Client: My target is the protein FliT from Andreprevotia: MAVPDVSIIVQAMHALAARFNEAVSRGDWQAVFDAMPQWQVLQGQLRDIDWQAMAPAQRDALAQSLRNLQTLVDGLAEHAEAWRPELAALLQGSTTSSKLQQAYR

The starting minibinder, 76 residues long, is: SEEEKKKKIGIIELQMKFDIAIAEAKMVDGKKNAILENPDKEKVKKAFDELDEIYEKLKKKAEKKAEEEIEKVKNE

Modelled complex:
């Protein structure tokens, strides 16, 4: 089966990761969760690419694009990790009093 | 109250979604490294399959943890 243009796949992943980071900067994690299936499809398409058939300059450009993509994904993971203590606190607070929770939101 | 239990369940489900998102980020990192270390087509496919297997284990672990915590909430 013919594999889609590698630069198009990586460009789409880059755009989606940038959208994820923009969404989390405004607190819209639902937008991130809703797009996870598309994210997984793009990752799967990378599996079938014949990287050795590419020209060296094309491979170098894609390697740099992948490193840049990793920087965006690391940022997303960092934001997700920051939520762990906040969710734990919300879980404890919701067993105590919702009025106190509302006062300190 | 039942309203408080529903809130707790929602928070537990959100914890699960964040755990899965972090696992996804680790998979992108691992897949990027597999490509850059040796861009041999068959080695990359094998590495992706191994990483997908790890991802499924992490996802199932997050789902099982959420399921167990939700059961505790329902029994309060």

What does the site look like?

Consultant: The structures and binding changes discussed here are computed predictions, not experimental observations. The binder's first helix lies along a helical surface of FliT. Its early turns meet target L87, L90 and L91 and the aromatic W29, F33 and W83. Its middle crosses target W39, Q43, Q70 and V73, and its end reaches W51, A63 and L66. The binder's second helix runs past target Q40, L46 and R47.

Client: What does the substitution L36I do to the binder?

Consultant: This design is expected to be a weaker binder, so the starting sequence remains the current lead. At the end of the first helix, leucine rests against target A63. Isoleucine keeps that contact and adds R67, but a backbone hydrogen bond between binder P39 and target Q52 disappears. Leucine's shape may suit this spot better.

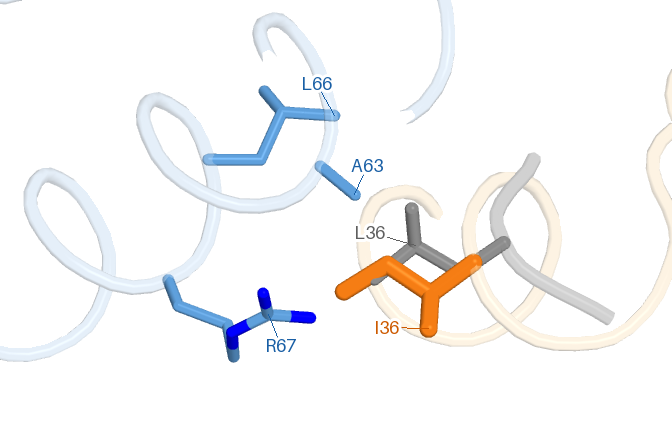
L36I beside target A63, L66 and R67, with the old side chain in gray, the new one in orange and target residues in blue. Only one of the repeated predictions is pictured each time, with dashes for its possible hydrogen bonds; the discussion ignores those that don't recur across predictions.

Client: And D29R?

Consultant: A stronger binder is expected, and this design becomes the current lead. Aspartate, on the first helix, hydrogen bonds to target Q70. Arginine gives up that bond but still lies against Q70 and forms a salt bridge with target D74. The gain could come from the new pairing or simply from removing a negative charge near D74.

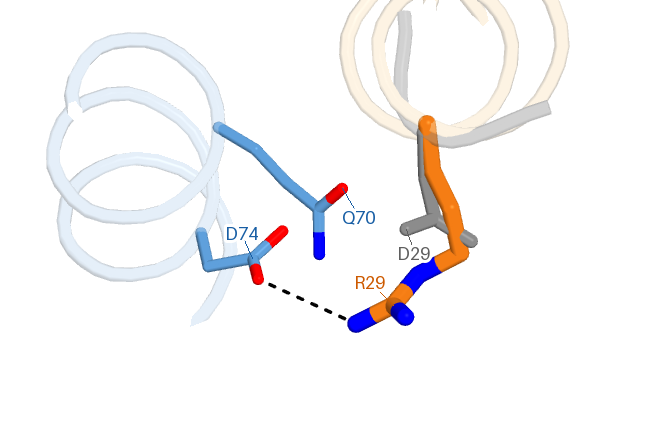
D29R with target Q70 and D74.

Client: How does F18Y fare?

Consultant: It is expected to be a weaker binder than the current lead, so F18 stays. Both rings sit among target W29, F33, A80, W83 and L87. Tyrosine's hydroxyl may be costly to bury in such nonpolar surroundings, and binder I11 and L14 also lose touch with target L100 and Y104, respectively.

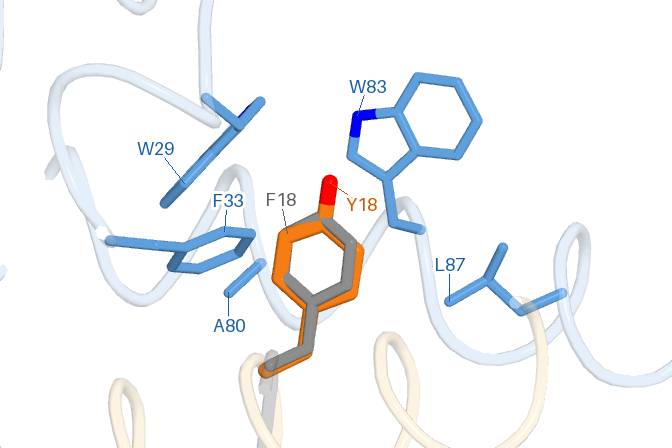
F18Y among target W29, F33, A80, W83 and L87.

Client: What about P39G, in the loop between the helices?

Consultant: Predicted binding is about the same, and the substitution is not kept. In the current lead, proline only grazes target Q52, and glycine does likewise. The rigid ring seems to matter little here.

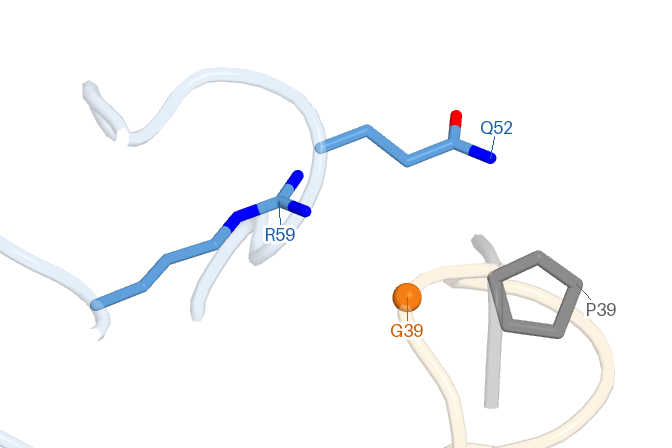
P39G near target Q52 and R59.

Client: Does L14I make a difference?

Consultant: Yes, the design is expected to be a much weaker binder and is set aside. Leucine, on the first helix, touches target F33, L87 and Y104, while isoleucine retains only L87. The two are equal in size, but isoleucine branches next to the backbone, which probably keeps it from reaching the aromatic residues.

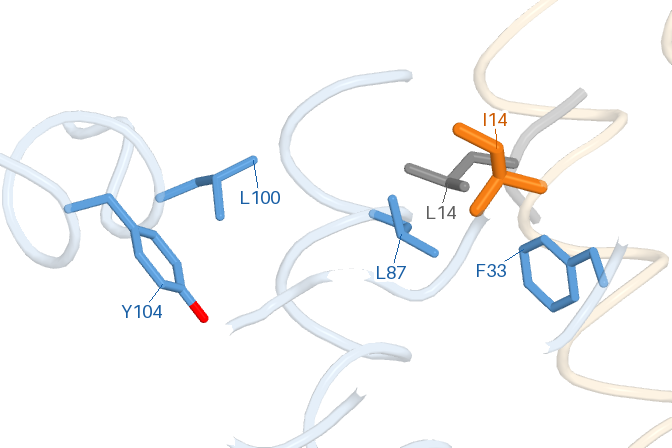
L14I with target F33, L87, L100 and Y104.

Client: What happens with I35P?

Consultant: The expectation is a far weaker binder, so I35 is retained. Isoleucine lies against target W51 and L66, and proline loses L66. Proline also lacks the backbone amide hydrogen that helices rely on, so it may distort the end of the first helix.

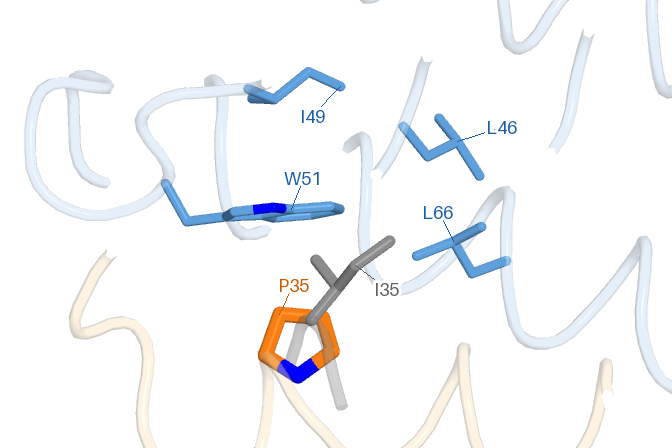
I35P with target L46, I49, W51 and L66.

Client: And tryptophan at position 18, F18W?

Consultant: That design is expected to be a much weaker binder, and it is dropped. Tryptophan keeps phenylalanine's neighbours and adds target R84, so a longer list of contacts need not mean a better fit. Taken with F18Y, this suggests a pocket with little room for anything beyond a plain phenyl ring.

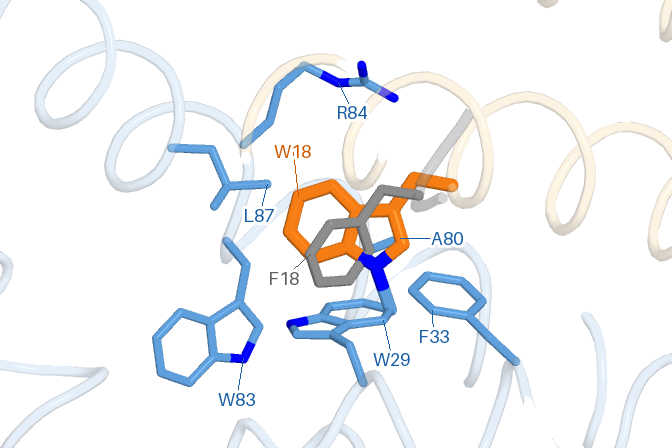
F18W among target W29, F33, A80, W83, R84 and L87.

Client: What does R29G do?

Consultant: It is expected to bind about as well as the current lead, which keeps R29. Glycine loses the salt bridge to target D74 and scarcely reaches Q70. That suggests the earlier gain owes more to removing aspartate than to adding the bridge.

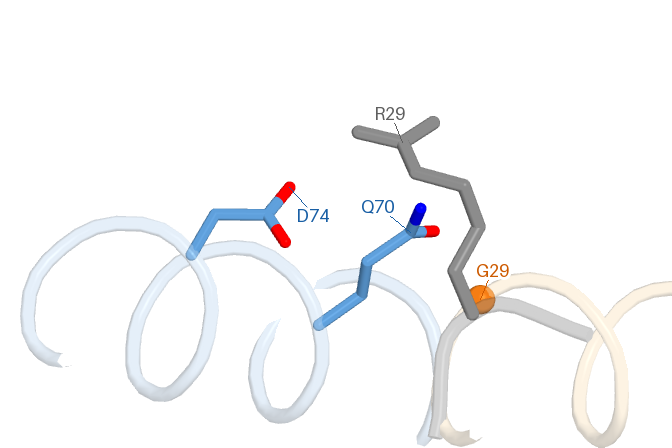
R29G beside target Q70 and D74.

Client: How about L36A?

Consultant: A far weaker binder is expected, so leucine stays. Alanine loses target A63 and has no stable contact of its own, while nearby binder K32 stops nestling against target Q70. This end of the helix appears to need leucine's reach as well as its shape.

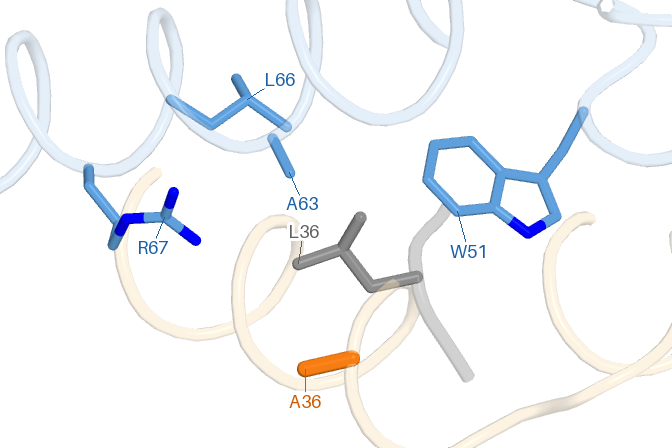
L36A with target W51, A63, L66 and R67.

Client: And D49L, on the second helix?

Consultant: Little change in binding is predicted, and the current lead stands. Aspartate forms a salt bridge with target R47, which leucine merely brushes. The bridge may be worth little because water competes for both charges.

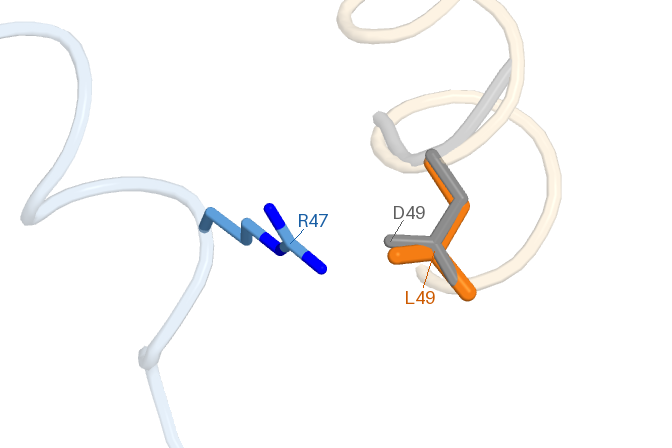
D49L near target R47, with the old binder laid onto the new pose.

Client: What comes of K31L?

Consultant: This design is expected to be a comparable binder and is not carried forward. Lysine, on the first helix, both touches and hydrogen bonds to target Q43. Leucine keeps only the touch, so the bond looks dispensable.

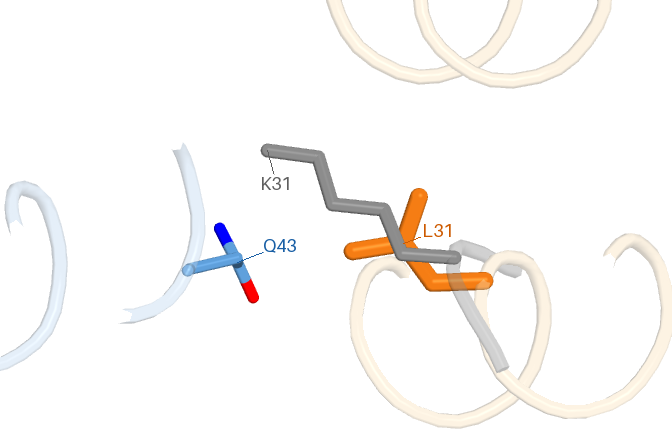
K31L beside target Q43.

Client: How does I11A compare?

Consultant: It is expected to be a weaker binder, so I11 remains. Early in the first helix, isoleucine meets target L87, L90, L91 and L100. Alanine reaches only L91, probably leaving this hydrophobic patch poorly covered.

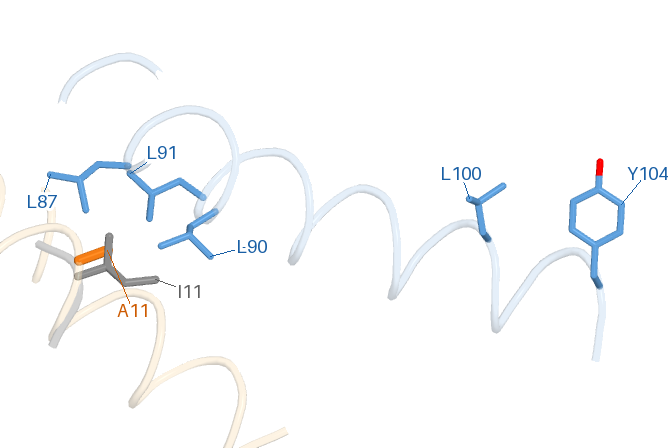
I11A with target L87, L90, L91, L100 and Y104.

Client: And K17S?

Consultant: Here too a weaker binder is expected, and lysine is kept. Both residues touch target F33 from the first helix, so that contact alone does not explain the result. Lysine's long carbon chain may cover the ring better, and the binder also loses contacts elsewhere, including target L100 and Y104.

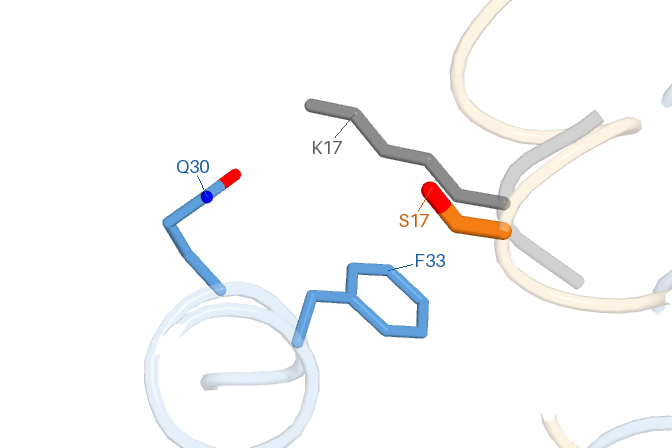
K17S near target Q30 and F33.

Client: What is the effect of D52N?

Consultant: Expected binding is essentially unchanged, and the current lead stays. This second-helix aspartate only skims target R47, and asparagine makes no lasting contact. The charge seems too peripheral to matter much.

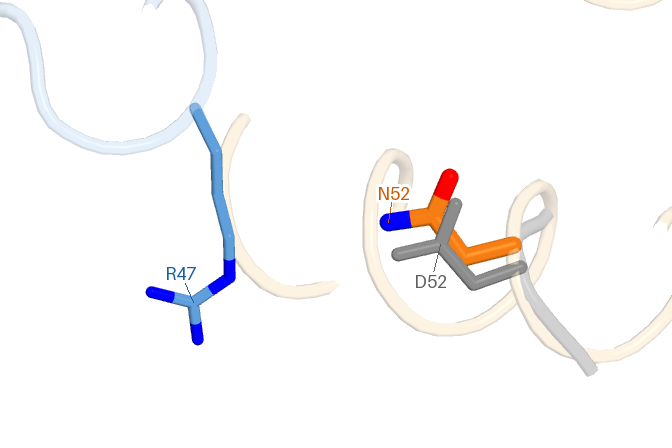
D52N near target R47.

Client: What about V28P?

Consultant: The design is expected to be a weaker binder and is passed over. Valine sits against target W39 and V73. Proline keeps both and adds Q43, although binder K31 loses its hydrogen bond to that glutamine. The likely cost is the strain of a proline within the first helix.

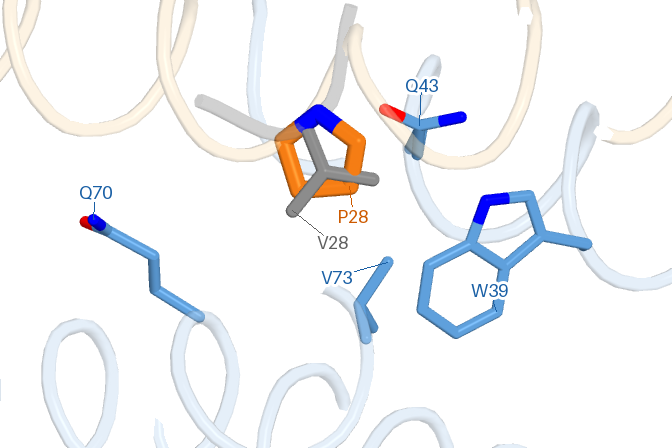
V28P with target W39, Q43, Q70 and V73.

Client: And R29I?

Consultant: It is expected to be a much weaker binder, so arginine stays. The binder adopts a different pose, in which residue 29 leaves target Q70 and D74 for W29, F33 and W83. Since glycine is tolerated, the lost salt bridge is an unlikely cause. A hydrophobic side chain here may instead encourage a competing arrangement.

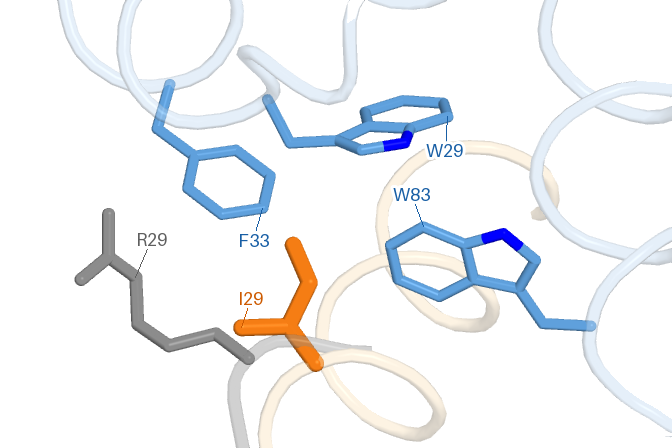
R29I with target W29, F33 and W83, the old binder overlaid on the new pose.

Client: How does V28F turn out?

Consultant: This design is expected to be a stronger binder and becomes the current lead, with D29R retained. Phenylalanine keeps valine's contacts with target W39 and V73 and extends to M13, Q43, L69 and Q70. The ring appears to fill a largely hydrophobic hollow that valine leaves partly empty, without proline's cost to the helix.

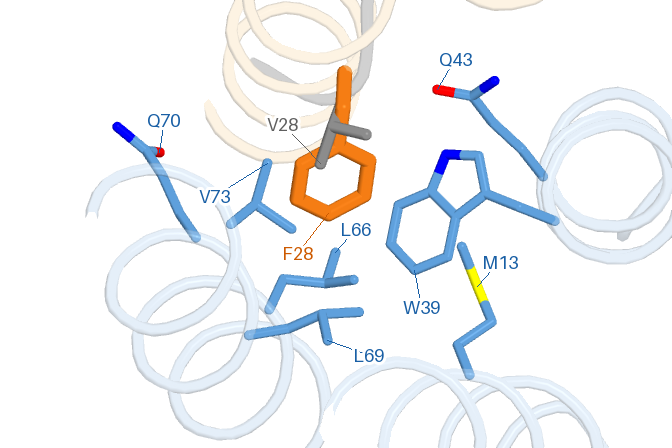
V28F among target M13, W39, Q43, L66, L69, Q70 and V73.

Client: What does E24L do?

Consultant: A binder of similar strength is expected, so E24 is retained. Midway along the first helix, glutamate lies against target M36 and W39 and hydrogen bonds to W39, Q40 and Q43. Leucine loses those bonds but touches M36, W39 and Q40, while binder I20 and A21 also meet M36. Nonpolar contact may offset the polar loss.

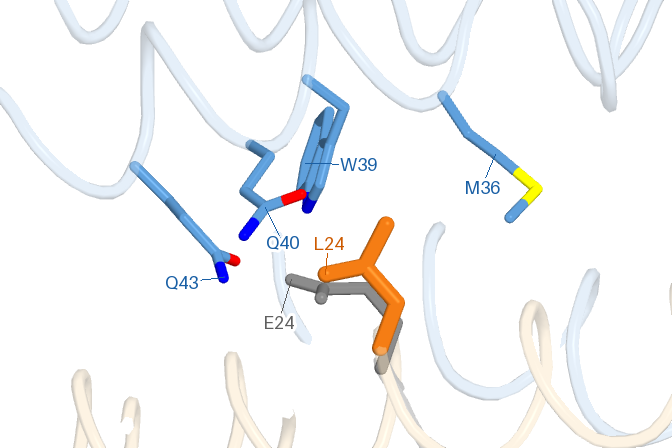
E24L with target M36, W39, Q40 and Q43.

Client: And I11L?

Consultant: Predicted binding stays about level, and the substitution is not adopted. In the current lead, isoleucine touches target L87, L90 and L91, and leucine keeps L90 and L91. Set beside I11A, this suggests that hydrophobic bulk matters more here than exact shape.

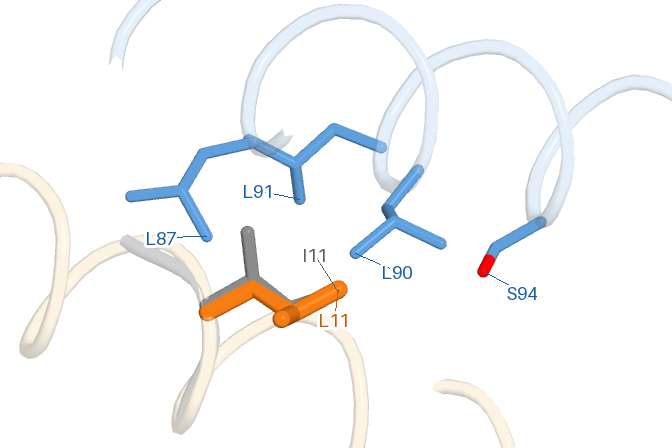
I11L with target L87, L90, L91 and S94.

Client: Which design is best overall?

Consultant: The one carrying D29R and V28F. It is expected to be a much stronger binder than the starting design, and its interface is predicted with confidence. Its sequence is: SEEEKKKKIGIIELQMKFDIAIAEAKMFRGKKNAILENPDKEKVKKAFDELDEIYEKLKKKAEKKAEEEIEKVKNE

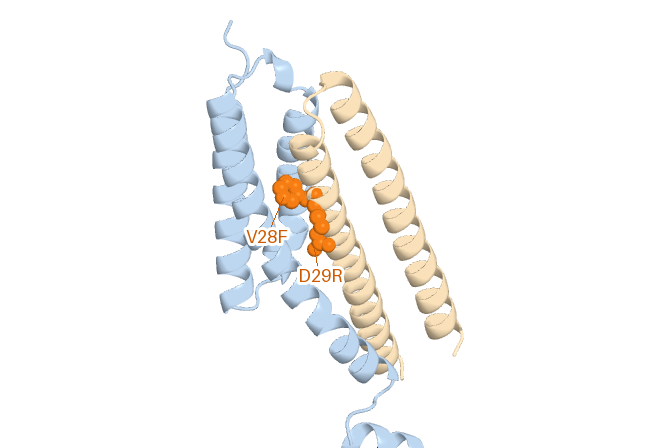
The whole final complex, with the target in pale blue, the binder in pale orange and the V28F and D29R side chains as orange spheres.

Client: So what does this target want from a binder?

Consultant: The predictions favor an unbroken helix with hydrophobic side chains matched to each patch. They prefer phenylalanine at binder position 18, among target W29, F33 and W83, and again at 28, beside target W39 and V73. On the binder they also favor leucine at 14 and 36, isoleucine or leucine at 11, isoleucine over proline at 35, and lysine over serine at 17. At binder position 29, near target D74, arginine and glycine both serve. Binder positions 24, 31, 39, 49 and 52 each tolerate the one replacement tried, even where a hydrogen bond or salt bridge is lost.

The predictions argue against proline within the first helix, alanine at 11 or 36, isoleucine at 14 or 36, a larger aromatic side chain at 18, and aspartate or isoleucine at 29.